Interviewer: The target is a phage tail assembly chaperone from Comamonadaceae, possibly just one domain of it, and the binder is a nanobody.

Target sequence: MAKLTLTAKPTFTVTVQIPVLGGGTEPVRFTFKAKRRSEFSDWLKELTENPGGRKDEEIVQEIASGWELEEAFNEKNIAELNELYPGASRAIVAAYINEYTGAKAGN

Starting nanobody: DVQLVESGGGLVQPGGSLRLSCAASESNLELYLMAWYRQGPGEQRELVAVIWNEGYINYADSVKGRFTISRDNAKNMVYLLMSNLRPEDTAVYYCNRGWSDPWGQGTQVTVSS

Structure prediction before any mutation:
Amino acid sequence: MAKLTLTAKPTFTVTVQIPVLGGGTEPVRFTFKAKRRSEFSDWLKELTENPGGRKDEEIVQEIASGWELEEAFNEKNIAELNELYPGASRAIVAAYINEYTGAKAGN
Amino acid sequence: DVQLVESGGGLVQPGGSLRLSCAASESNLELYLMAWYRQGPGEQRELVAVIWNEGYINYADSVKGRFTISRDNAKNMVYLLMSNLRPEDTAVYYCNRGWSDPWGQGTQVTVSS
């Protein structure tokens, strides 16, 4: 008996370049949650229609489930990442959006 | 904290054009998803256009084909070119980075009929 499935991978990984004080970046691999195209569009619409409605840590947890840092992936440690590396959450979110849009970084 | 400043509004006749500008005080706008919003009298603020570099641009249905969002990397500016303006486009227009900035004062666009 043959079984056909239309199954997306539940996650994917991207190396995110985290800006560091003093210049340059450090690579950190993130595990992102795969959204269906329609779910990504809804997520992006909600993000753009409700600016300031959620903390950066919440947004990161909506799109990612892990990272390759020694510390556990959780809200507390994401907030600490942002405290130590200003711009970290924006780099993470930008990397996620780029996977769906194909947008070129740096333009 | 980034300060975004809107400008370029004014009084215009129906069918006219305006170009709105959004300046950031300290950041490279190409790292951000940037958006224009508007709020008409007694209305809720609504999304008009969004840009993430040249690879992602989207418009509200009510402005498609009439408005163009763009970015100028050399000037660190985001623009909204509004063409074929209608009285319904009368609103205060705001730019925002899409998830965390406070709202600025905006720029008034008035289309008189």

How does the starting design sit?

Designer: All the structures and outcomes here are computed, and none has been measured. Numbering runs sequentially along each chain. The nanobody lies across two helical stretches. Its L33 and Y37 meet the target around L44, T48 and P51, while W52 and Y56 in CDR2 reach toward target A94, I97, N98 and T101. From CDR3, W99 nestles against target L47, I59, R90 and V93.

Interviewer: What does Y32→L do in CDR1?

Designer: It ranks about the same, so the start remains the running best. Leucine rests against target R90 as tyrosine does, suggesting that the ring is dispensable.

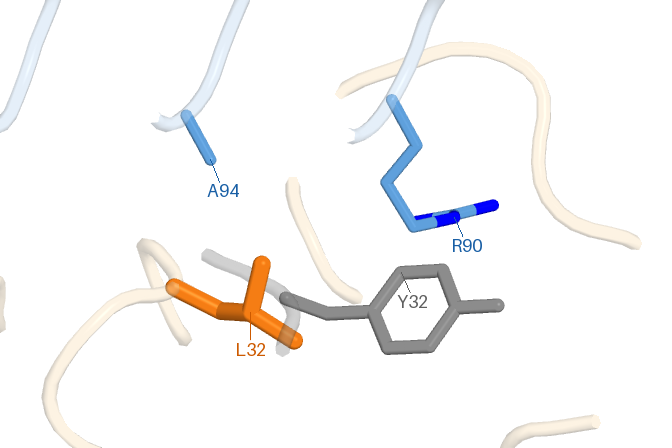
Y32→L near target R90 and A94, with the old side chain gray, the new one orange and target residues blue. Throughout, dashed lines are the polar contacts of just the one model drawn; the text goes by what most predictions agree on, which may be fewer bonds.

Interviewer: And G55→R in CDR2?

Designer: Predicted affinity increases, making this the running best. Glycine has no steady contact and arginine only grazes target T101. Binder W99 and S100 gain hydrogen bonds to target D56, so the benefit may be indirect.

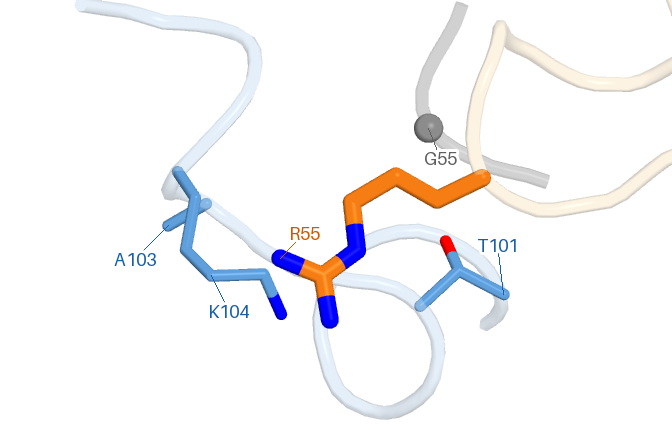
G55→R beside target T101, A103 and K104.

Interviewer: What about R55→E + R97→H + S100→N?

Designer: The modelled interaction holds level, and the set is dropped. Glutamate also just brushes target T101. Histidine removes a positive charge near target R90, while asparagine trades a hydrogen bond with R90 for contacts at target R54 and K55. Gains and losses could be cancelling.

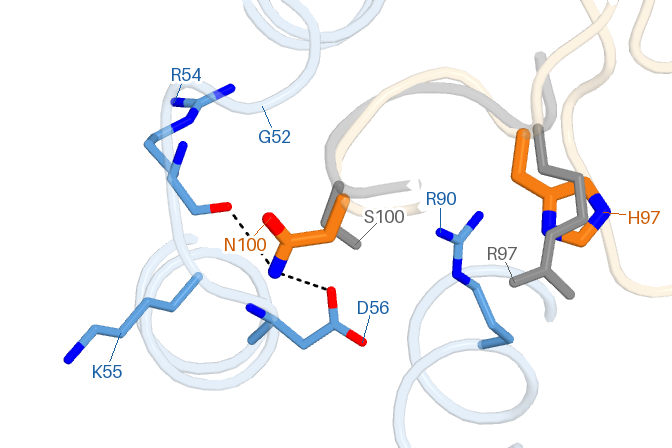
S100→N and R97→H near target R54, K55, D56 and R90.

Interviewer: How does W99→R fare?

Designer: It ranks lower, so tryptophan stays. Arginine forms a salt bridge with target D56, but gives up the packing against target L47, I59, R90 and V93 and brings like charge near R90. An ion pair apparently cannot replace that broad nonpolar surface.

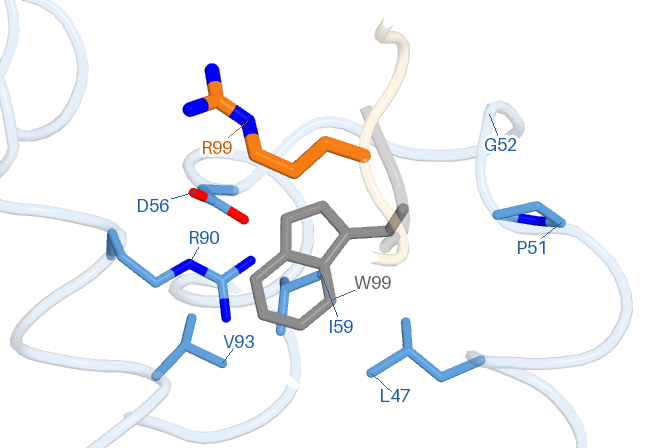
W99→R among target L47, D56, I59, R90 and V93.

Interviewer: Back in CDR1, what of L31→I?

Designer: Predicted affinity is essentially unchanged, and leucine remains. Both isomers only skim target R90 and A94, so moving the branch probably matters little.

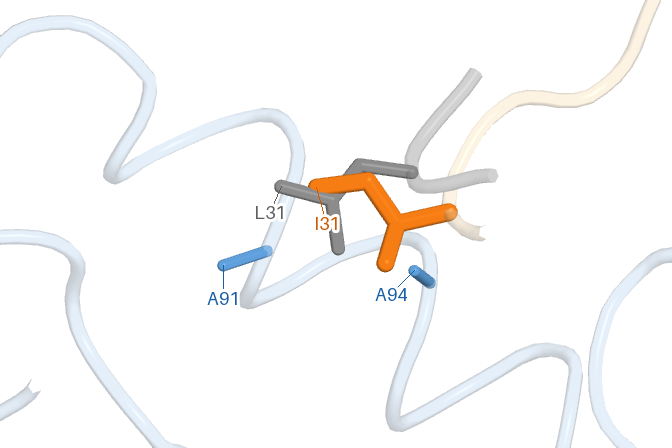
L31→I beside target A91 and A94.

Interviewer: What happens with G98→A in CDR3?

Designer: The modelled interaction gets stronger, giving a new running best. Glycine hardly reaches target P51, whereas alanine sits against target T48 and its backbone hydrogen-bonds to target R90. The methyl group may fill a small gap and steady the loop.

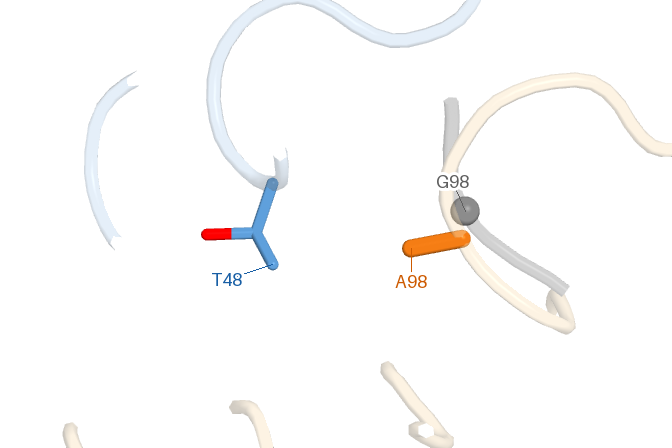
G98→A next to target T48.

Interviewer: And A98→E at that same position?

Designer: Predicted affinity decreases sharply, so alanine is kept. Glutamate makes a salt bridge with target R90, but the T48 contact goes, as does binder W99's hydrogen bond to target D56. The spot may be too confined for a longer, charged group.

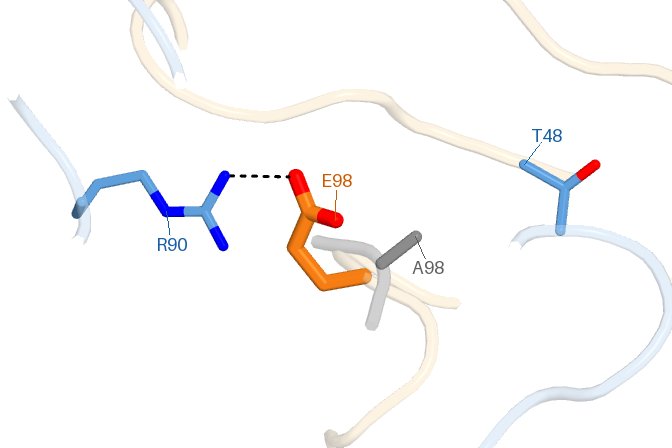
A98→E with target T48 and R90.

Interviewer: What does W52→F do in CDR2?

Designer: It ranks about level and is not adopted in this round. Tryptophan hydrogen-bonds to target N98 and has several contacts along the target's tail, from A103 to G106. Phenylalanine loses those but lies against target A94, I97 and N98, which suggests the helix contact is what counts.

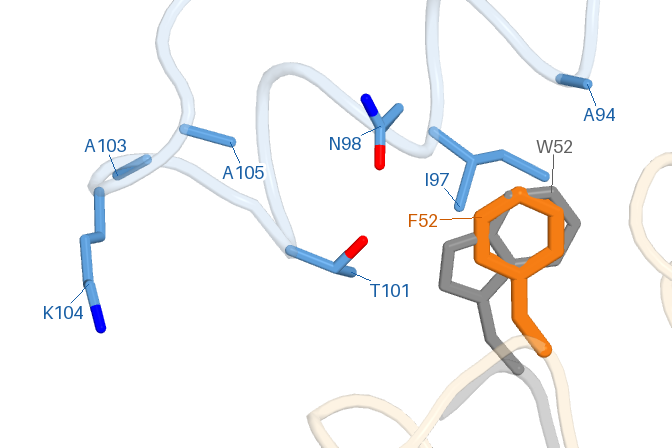
W52→F near target A94, I97, N98 and A103.

Interviewer: How about Y56→N?

Designer: The modelled interaction gets weaker, and tyrosine stays. Its ring spans target L44 and T101, while asparagine reaches only T101. Binder W52 and N53 also lose hydrogen bonds. The ring's reach probably helps seat CDR2.

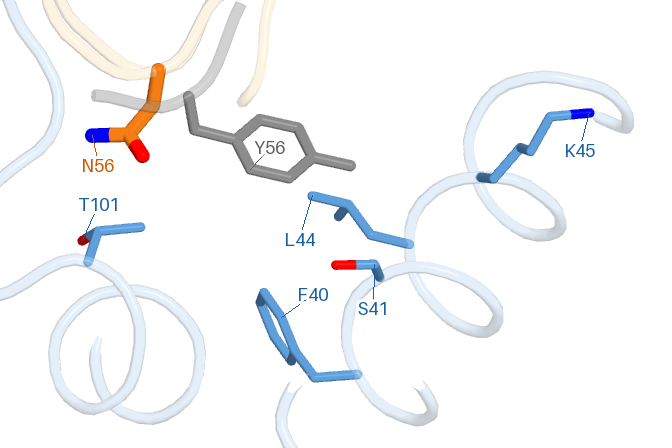
Y56→N with target L44 and T101.

Interviewer: What comes of D101→Y in CDR3?

Designer: The substitution is computed to be unfavorable and is discarded. Neither side chain has a steady target contact, so the contacts offer no clear explanation.

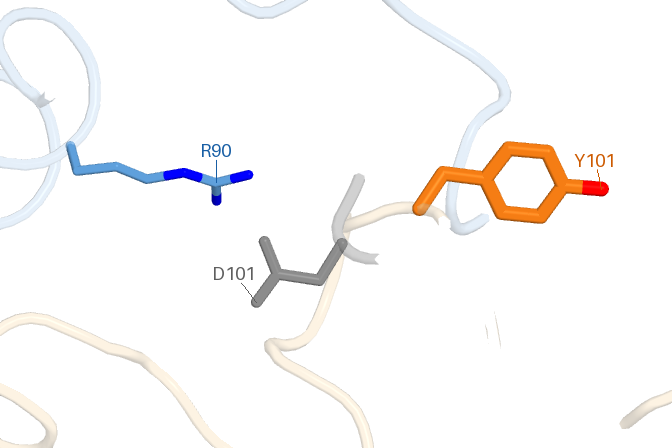
D101→Y with target R90.

Interviewer: And L29→F + W52→F + S100→D together?

Designer: Predicted affinity increases, and all three enter the running best. Serine at 100 barely reaches target R90 by this stage, while aspartate forms a salt bridge with it. Binder F52 again covers target A94, I97 and N98. Position 29 loses its faint touch on target A105, but nearby binder N28 and L31 settle against target P19 and A91. The salt bridge is a plausible contributor, though only W52→F has been tried alone, with no effect.

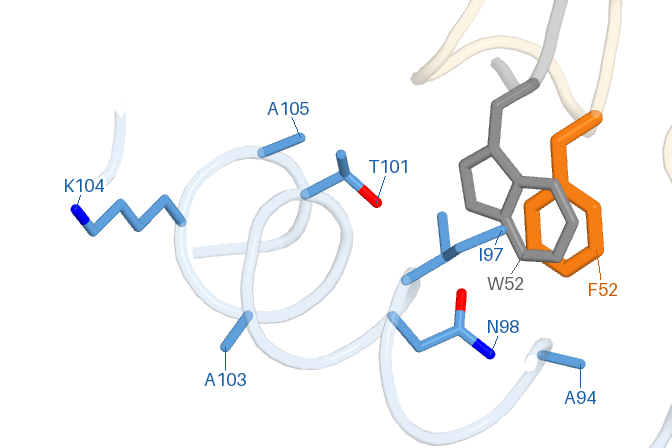
W52→F near target A94, I97, N98 and A105.

Interviewer: What does R97→F change?

Designer: The ranking barely moves, so arginine remains. Phenylalanine removes the like charge near target R90 and keeps the backbone hydrogen bond to it. That repulsion seems to cost little.

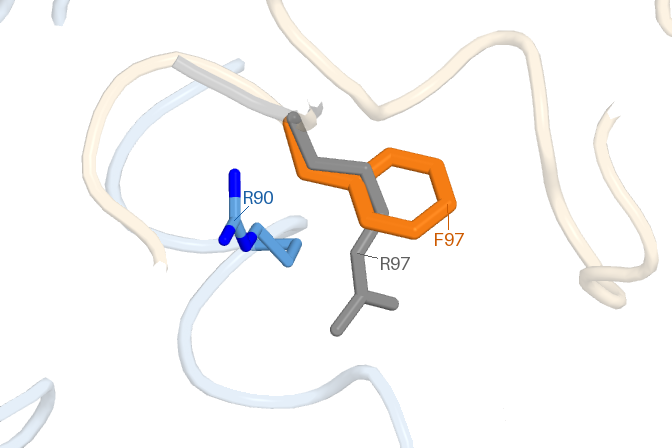
R97→F beside target R90.

Interviewer: How does R55→L + A98→V + W99→Q come out?

Designer: It ranks lower and is set aside. Leucine shifts from arginine's contacts at target T101 and G102 to A103, and valine presses on target L47 and T48. Glutamine hydrogen-bonds to target D56 and R90 but loses tryptophan's packing on target L47 and V93. Binder D100's salt bridge also disappears. No single substitution can be assigned the blame.

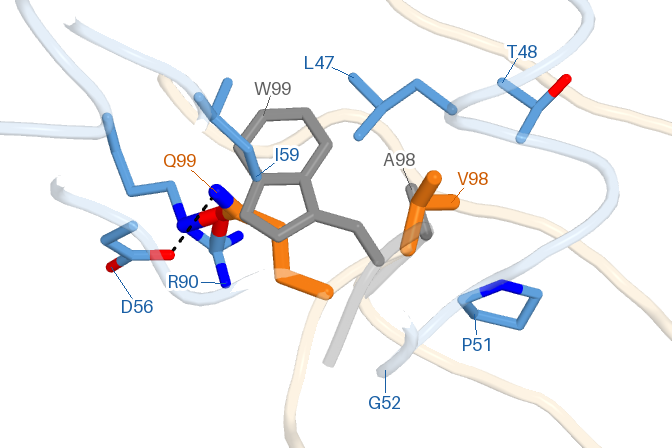
W99→Q and A98→V among target L47, T48, D56, I59 and R90.

Interviewer: What about L33→N in CDR1?

Designer: The modelled interaction gets much weaker, so leucine is retained. It lies against target L44 and T48, whereas asparagine scarcely meets T48, and binder D100's salt bridge is lost too. A polar amide likely suits this hydrophobic patch poorly.

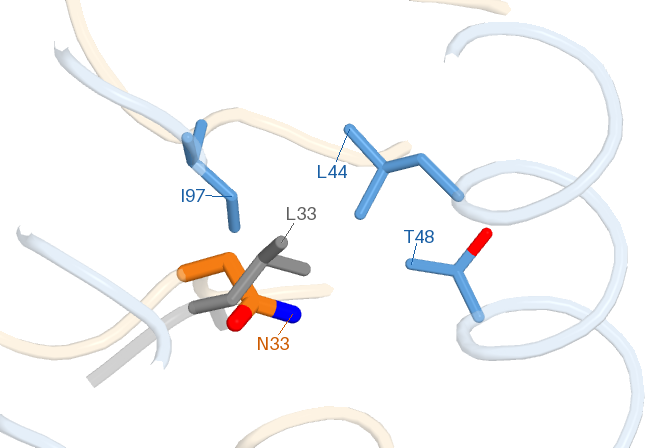
L33→N facing target L44, T48 and I97.

Interviewer: And A98→M?

Designer: Predicted affinity decreases, leaving alanine in place. Methionine packs against target T48 and P51, which alanine now only grazes, but binder W99 loses its hydrogen bond to target D56 and binder D100 its salt bridge. The extra bulk may displace the loop.

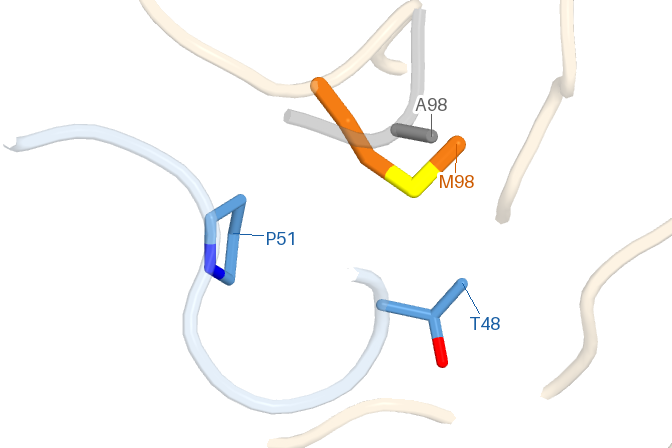
A98→M against target T48 and P51.

Interviewer: What follows from D101→N?

Designer: It ranks much the same and is not kept. Aspartate just skims target G52 and G53, and asparagine has no steady contact, so the charge appears unimportant.

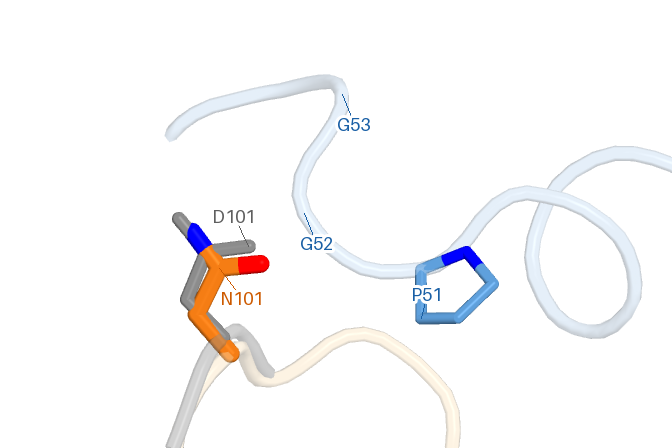
D101→N near target P51, G52 and G53.

Interviewer: How does L31→G fare?

Designer: It is computed to be unfavorable, so leucine stays. Its contact with target A91 goes, and glycine hardly touches target A94. The salt bridge to target R90 passes from binder D100 to D101. Lost packing or a looser CDR1 could be responsible.

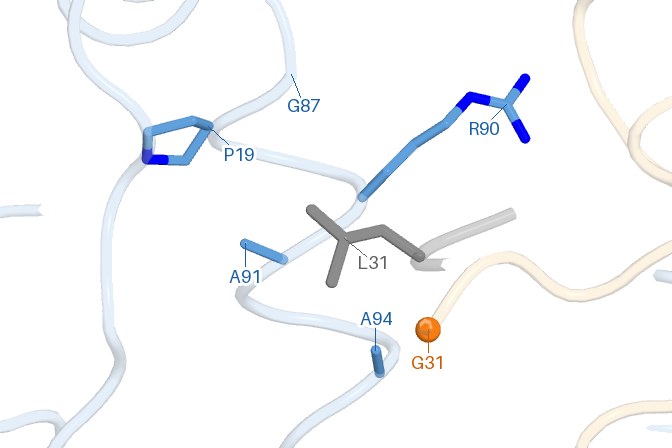
L31→G near target R90, A91 and A94.

Interviewer: And D101→T?

Designer: The modelled interaction is about as strong, and the running best stands. Threonine rests on target G52, which aspartate only brushes, while binder R97 loses its backbone hydrogen bond to target R90.

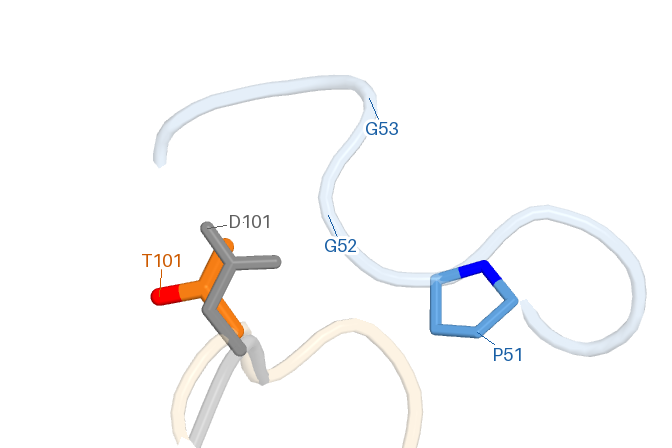
D101→T near target P51, G52 and G53.

Interviewer: Which design comes out best overall?

Designer: The one carrying L29→F + W52→F + G55→R + G98→A + S100→D. It ranks far higher than the start, and its interface is predicted with confidence.

Final nanobody: DVQLVESGGGLVQPGGSLRLSCAASESNFELYLMAWYRQGPGEQRELVAVIFNERYINYADSVKGRFTISRDNAKNMVYLLMSNLRPEDTAVYYCNRAWDDPWGQGTQVTVSS

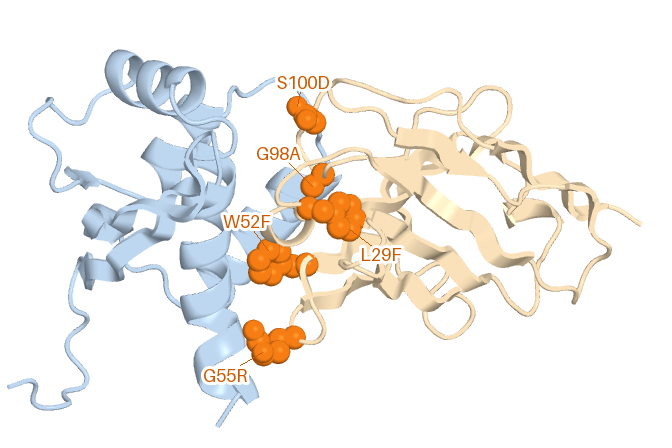
The whole final complex, with the target pale blue, the binder pale orange and side chains that differ from the start as orange spheres.

Interviewer: So what does this target want from a binder?

Designer: The predictions favor nonpolar coverage of its helices. That means leucine at binder 33 against target L44 and T48, tryptophan at binder 99 against target L47, I59, R90 and V93, and tyrosine at binder 56 spanning target L44 and T101. Either tryptophan or phenylalanine serves at binder 52, and leucine or isoleucine at 31. Binder 98 does best with alanine's small methyl group. Arginine is favored over glycine at 55, and aspartate at 100, paired with target R90, belongs to the best combination, though its own share is uncertain.

The predictions disfavor asparagine at binder 33 or 56, glycine at 31, long side chains at 98 and tyrosine at 101. They also argue against chasing a salt bridge at the expense of packing, as with arginine at 99 or glutamate at 98.